# Substitutions in a nanobody against an ABM domain protein

The target is an ABM domain-containing protein from Actinomycetes. Its binding site is mostly helical, with neighboring strands and loops, and mixes acidic side chains with nonpolar surface.

Target sequence: MSTSQKFVQIVDFETDRIDEMRALAEEGEQGFAGREDAPKRRLVLRDRNRPDHYLVVVEFDSYEAAMRNSESEETGKFAQRMAALCTRPPTFTDCDVVDAAEF

Starting nanobody (VHH): EVQLVESGGGVVQPGGSLRLSCAASGFTNNYHTMYWYRQAAGIERELIASIDFFGIADYVDSVKGRFTISRDNSENTMYLQMNSLRAEDTGLYYCARPRGFGVTFEDATPETMDYWGQGTLVTVSS

In silico complex, binder last:
Amino acid sequence: MSTSQKFVQIVDFETDRIDEMRALAEEGEQGFAGREDAPKRRLVLRDRNRPDHYLVVVEFDSYEAAMRNSESEETGKFAQRMAALCTRPPTFTDCDVVDAAEF
Amino acid sequence: EVQLVESGGGVVQPGGSLRLSCAASGFTNNYHTMYWYRQAAGIERELIASIDFFGIADYVDSVKGRFTISRDNSENTMYLQMNSLRAEDTGLYYCARPRGFGVTFEDATPETMDYWGQGTLVTVSS
């Protein structure tokens, strides 16, 4: 049974500099291109009740891919730059995908 | 190769102080939270404090006001200053961290940690 082949990291952050955050994210995507352990899908969500609050859902092929990604020098530099744009330190939640559907 | 090495344990009288260190090596970046655990005889390891990359610390209630966690990111070293030590603080003190960026203080159980030091013994006795 293949129930948790995919892995999701949820990034919870607050920023009043979202345009700069988007530019940083685009730059990071270029640096991740072609890497086996790179994120495969990303959704950026804005909290309707807290306008400076965002959630990012980042999908990886596996927990191991996500961990190798988080341990890389490039990701560390990106994370530090991202945090510098936030009004408080971001938080991260590591999740196994237990169900997924397309409608 | 990632390693965590604790030092600074010893024997002290109640009311005394000790400073523990945790030296980390082999990590490719420093963007992560670090954790202190302790283990008394016959008890599971318990979380006592954490500190994130930015120096934001959390503590369990039993050590608040007596223990101070800090870190030096340039030396990749975490410290635990322990003051007003009590007999119940006796135990083996471990530094630890998970892979990735860290977990919240509320979710930091021993099972979530991937790297452990060997521990340094603190004995508080009269």

Every structure and binding outcome here is computed rather than measured. Numbering runs sequentially along each chain, without an antibody scheme. Each variant is made from, and compared with, the parent: the best binder design so far.

## T28K

The first substitution is T28K, in CDR1, and predicted binding declines. Thr28 hydrogen-bonds to the backbone of target Glu71. Lysine lacks its short hydroxyl group and may lose that bond, though the variant cannot be placed reliably.

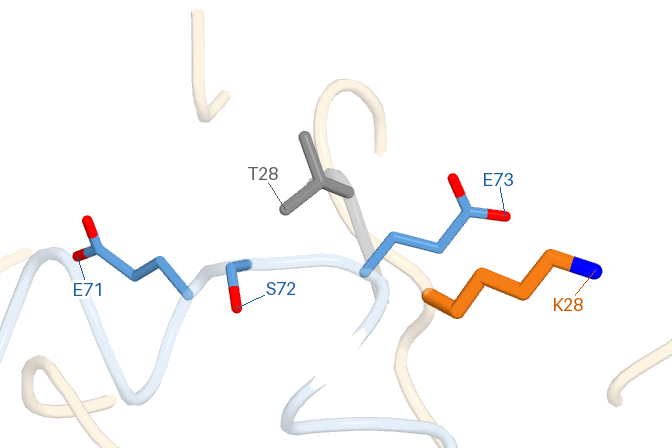
T28K laid onto the parent's pose, with the old side chain gray, the new one orange, and target Glu71, Ser72 and Glu73 blue. These views use one predicted model apiece and draw its polar contacts as dashes; a bond that most other predictions lack is treated as absent in the text.

## R99V

For R99V, in CDR3, the computed verdict is an impaired binder. Arg99 forms salt bridges with target Glu64 and Glu71 and rests against Met67. The new pose is uncertain, but uncharged valine cannot form those bridges.

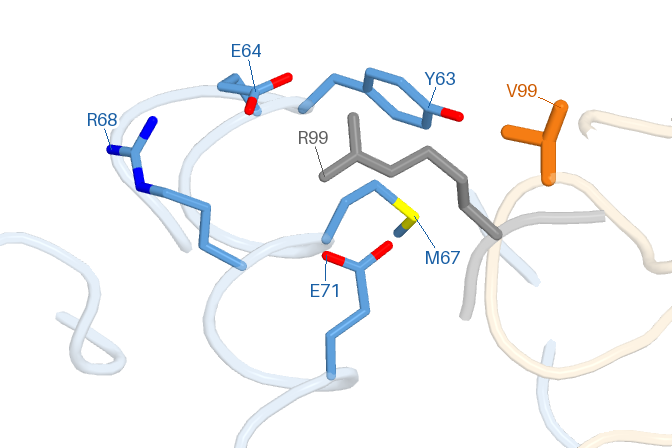
R99V overlaid on the parent's pose, near target Glu64, Met67 and Glu71.

## R99Y

R99Y is likely a setback for predicted binding. No dependable pose emerges. Tyrosine offers bulk without charge, suggesting that size cannot replace arginine's pairing with the target glutamates.

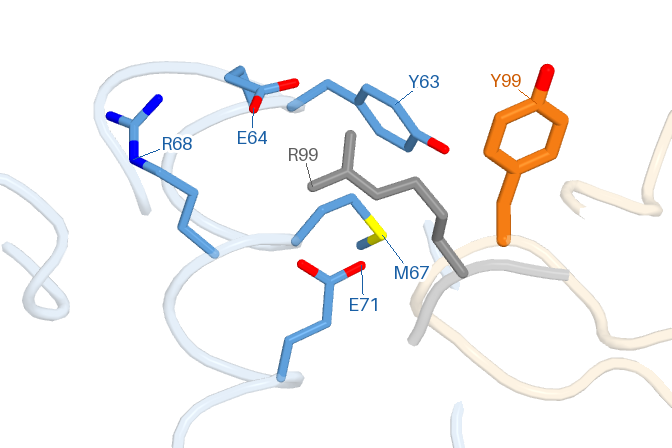
R99Y overlaid on the parent's pose, near target Glu64, Met67 and Glu71.

## D52G and F54R

CDR2 receives D52G and F54R together, and modelled binding worsens. Phe54 lies against target Ala83 and Pro89, while Asp52 only grazes Pro89. Arginine may suit that nonpolar patch poorly, or glycine may loosen the loop. The pose is unresolved, and the effects cannot be separated.

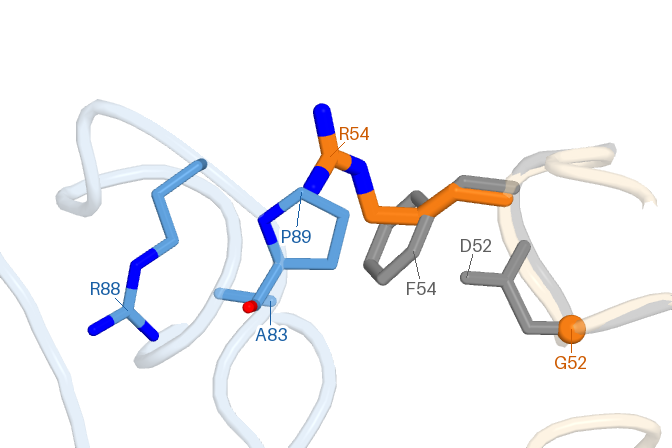
D52G and F54R overlaid on the parent's pose, near target Ala83, Arg88 and Pro89.

## G100W

The prediction for G100W is a weaker binder. Gly100, in CDR3, brushes target Met67 and Ser70. Tryptophan may crowd this spot or restrict the loop's backbone, but its placement is uncertain.

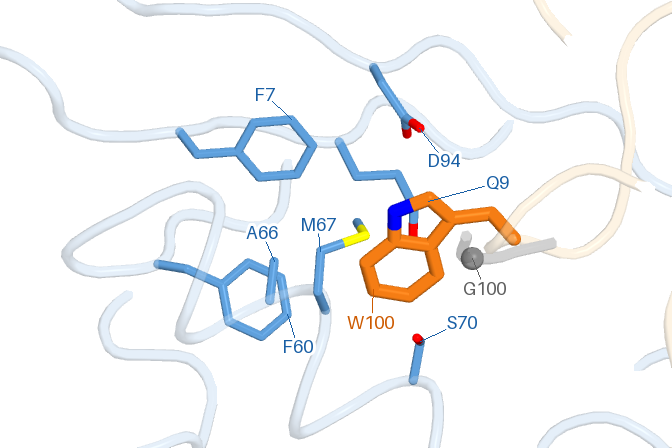
G100W among target Phe7, Gln9, Met67 and Ser70.

## Y115H

Y115H is expected to set binding back. Tyr115, in CDR3, makes only marginal contact with target Glu71, and the variant has no reliable pose, so the contacts do not explain the loss.

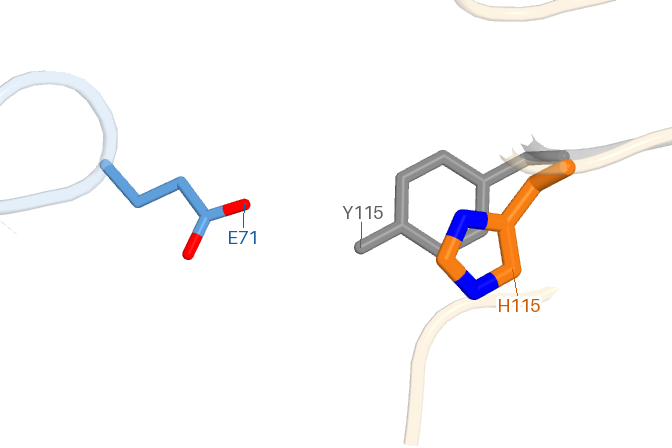
Y115H overlaid on the parent's pose, beside target Glu71.

## Y31K and F101Y

With Y31K and F101Y, computed binding declines. Tyr31, in CDR1, covers target Ala79, Gln80, Ala83 and Phe92; Phe101, in CDR3, meets target Gln9, Ser70, Thr75 and Phe92. Both substitutions add polarity, which may disturb this packing, but the pose is doubtful and neither can be blamed alone.

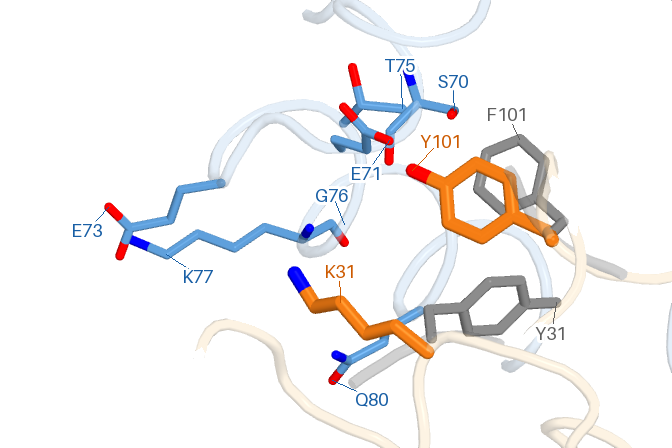
Y31K and F101Y overlaid on the parent's pose, near target Ser70, Thr75 and Gln80.

## N29H

For N29H, the modelled verdict is impaired binding. Asn29, in CDR1, hydrogen-bonds to the target backbone at Ser70, Glu71 and Ser72. Such bonds need precise geometry that a histidine ring may not reproduce; the new contacts remain unclear.

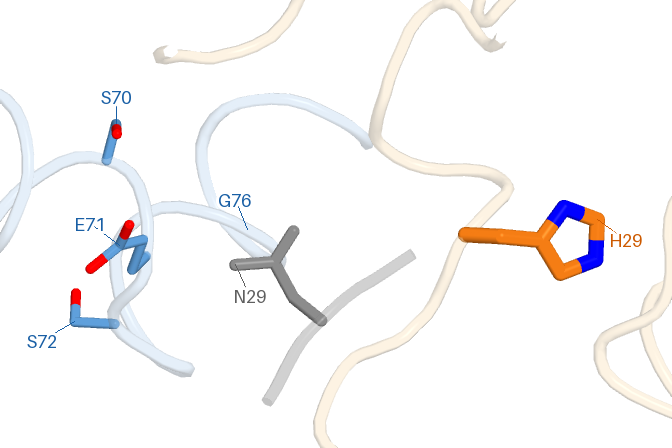
N29H overlaid on the parent's pose, near target Ser70, Glu71 and Ser72.

## T28H

T28H is a predicted setback. Histidine may fail to replace threonine's bond to the backbone of target Glu71, although no trustworthy pose confirms this.

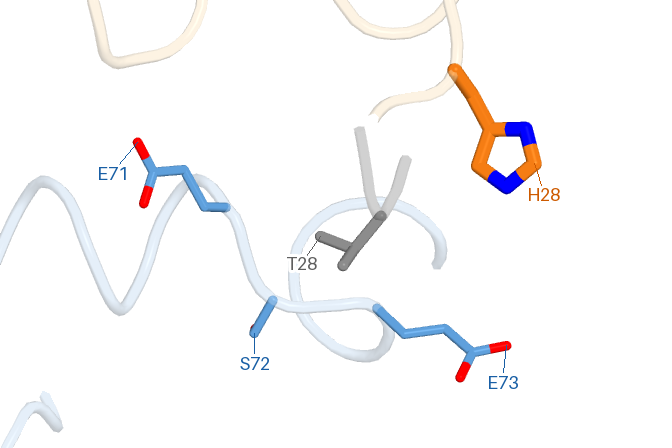
T28H overlaid on the parent's pose, near target Glu71, Ser72 and Glu73.

## R99K

The binder takes R99K, and predicted binding falls. Lysine keeps the positive charge, yet the variant cannot be positioned confidently. Spanning target Glu64 and Glu71 may require arginine's longer reach and broad guanidinium group.

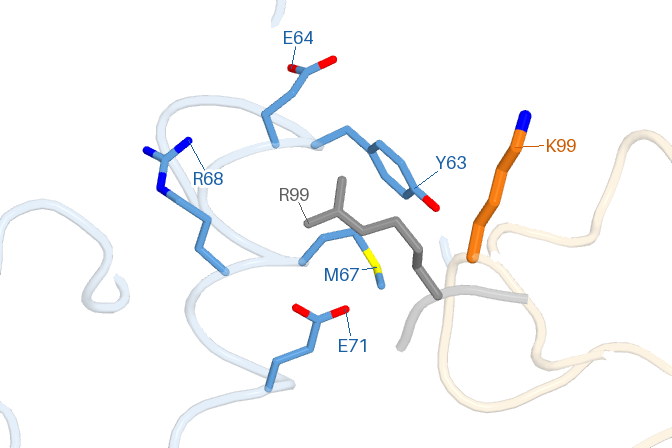
R99K near target Glu64, Met67 and Glu71.

## N29R

N29R yields a poorer binder in the computation. Its pose is unsettled. Arginine can donate hydrogen bonds, but is probably too long to address the target backbone as asparagine does.

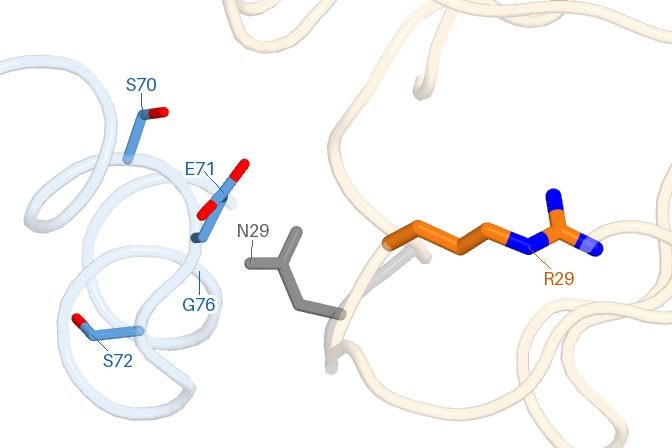
N29R near target Ser70, Glu71, Ser72 and Gly76.

## Y31F and I56N

Y31F with I56N is likely an improvement in predicted binding. Phe31 retains the packing against target Ala79, Gln80, Ala83 and Phe92, and Asn56, in CDR2, skims target Pro89 as isoleucine does. Shedding a hydroxyl may suit the largely nonpolar patch, but the unchanged contacts do not show which substitution helps. Both enter the new parent.

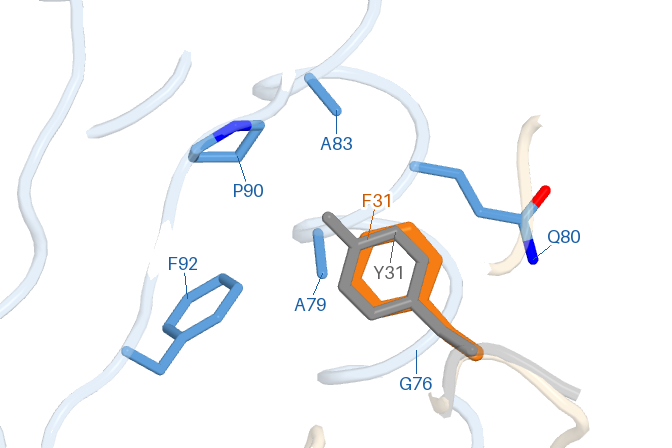
Y31F near target Ala79, Gln80, Ala83 and Phe92.

## R99Y with Phe31 and Asn56 in place

R99Y is applied to this parent, and modelled binding drops sharply. Again no reliable pose results, and again the likely cost is the salt bridges to target Glu64 and Glu71.

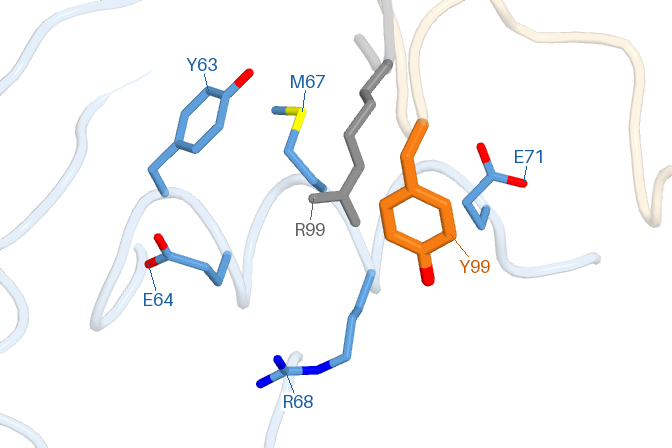
R99Y near target Glu64, Met67 and Glu71.

## F101V

For F101V, the computed verdict is an improved binder. Valine keeps contact with target Phe92 but gives up Gln9 and Ser70. Binder His32 gains a hydrogen bond to target Ser70, and binder Phe54 gains packing against target Pro89. Binder Asn29 trades its bond to the backbone of target Glu71 for packing on that residue. The smaller side chain may let neighboring loops settle better. F101V is carried forward.

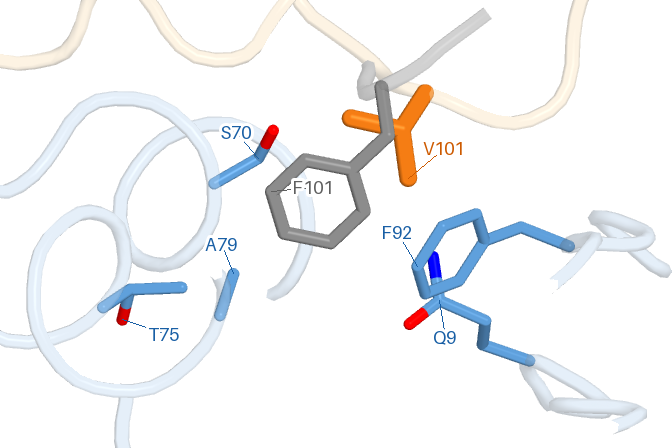
F101V near target Gln9, Ser70 and Phe92.

## T28K with Val101 in place

T28K is predicted to be an improvement here, and joins the parent. Lysine loses the bond to the backbone of target Glu71 but still lies against Glu73, whose negative charge may attract it, though no salt bridge appears. The same substitution hurts the starting design, so its value seems to depend on the surrounding interface.

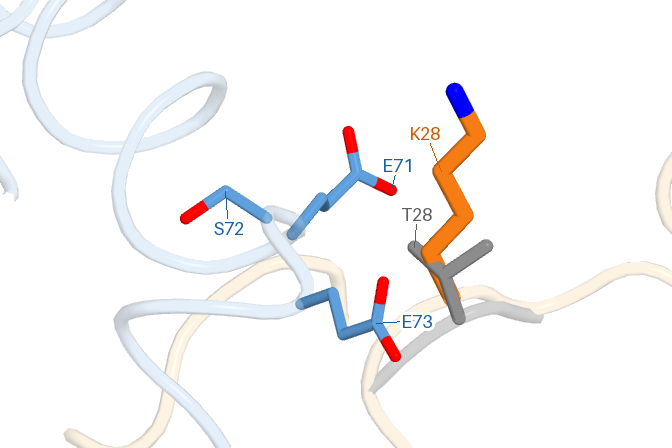
T28K near target Glu71, Ser72 and Glu73.

## K28T and F31I

K28T and F31I are made together, and expected binding declines steeply. Thr28 still touches target Glu73. Ile31 meets target Gly76 and Ala79 but loses Gln80, Ala83 and Phe92. New contacts elsewhere, including a salt bridge from binder Arg97 to target Glu71, do not compensate. K28T undoes the preceding gain, and the size of the drop suggests that losing the aromatic ring also matters.

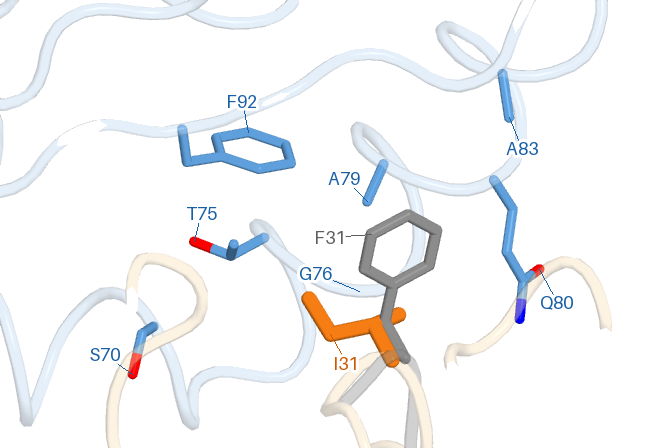
F31I near target Gly76, Ala79, Gln80, Ala83 and Phe92.

## R99V with Lys28 in place

The prediction for R99V is a severely impaired binder. Valine preserves packing against target Met67 and Glu71, and its backbone still bonds to target Ser70, but the salt bridges to Glu64 and Glu71 disappear. Their loss probably drives the decline, even though binder Arg97 now pairs with target Glu71.

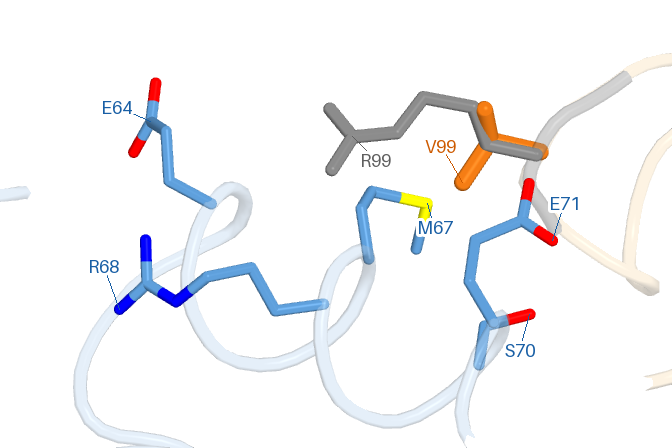
R99V near target Glu64, Met67, Ser70 and Glu71.

## G100M and V101E

G100M with V101E is likely a major setback for modelled binding. Met100 packs against target Phe7, Gln9, Tyr63, Ala66, Met67 and Ser70. Glu101 still meets target Phe92, and its backbone bonds to target Gln9. However, binder Phe31 loses target Phe92, and binder Phe53 loses target Gln80. Methionine may displace the loops, or glutamate's charge may be costly beside a nonpolar ring. Added contacts need not make a better interface.

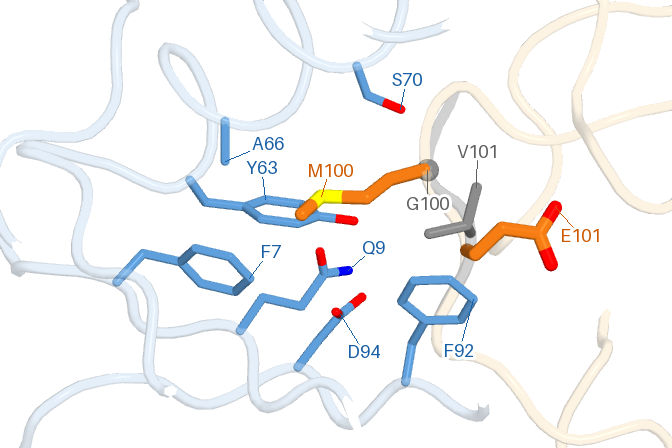
G100M and V101E near target Phe7, Gln9, Tyr63 and Phe92.

## The resulting design

The best design carries T28K, Y31F, I56N and F101V. It is predicted to bind far better than the start, with a confidently modelled interface.

Final sequence: EVQLVESGGGVVQPGGSLRLSCAASGFKNNFHTMYWYRQAAGIERELIASIDFFGNADYVDSVKGRFTISRDNSENTMYLQMNSLRAEDTGLYYCARPRGVGVTFEDATPETMDYWGQGTLVTVSS

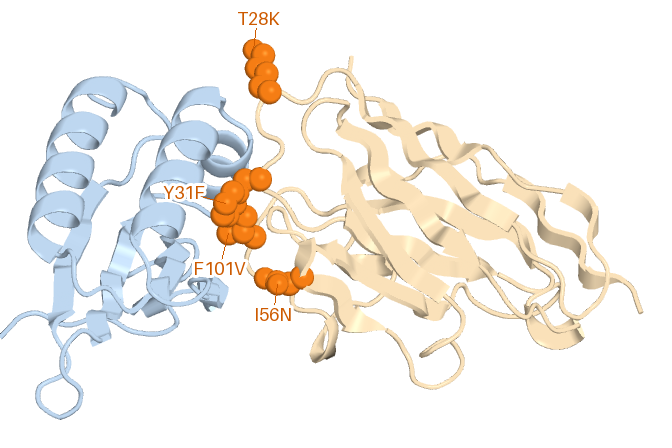
The final complex, with the target pale blue, the binder pale orange, and side chains that differ from the start as orange spheres.

## What the predictions favor

The clearest preference is for arginine at binder position 99, bridging target Glu64 and Glu71; valine, tyrosine and even lysine fare worse. Asparagine is favored at 29, bonding to the backbone of target Ser70. Binder His32 and Tyr115 add hydrogen bonds to target Ser70 and Glu71, respectively.

Aromatic binder residues cover the more nonpolar side: Phe31 spans target Ala79, Gln80, Ala83 and Phe92, supported by binder Phe53 and Phe54. In CDR3, the predictions favor glycine at 100 and compact, nonpolar valine at 101. Lysine at 28 helps with the other retained substitutions present, while Asn56's own contribution is unknown.

The predictions discourage removing Arg99 or enlarging positions 29 and 100. Less certainly, because the evidence comes from paired substitutions, they also discourage losing the ring at 31 or placing charge at 31, 54 or 101.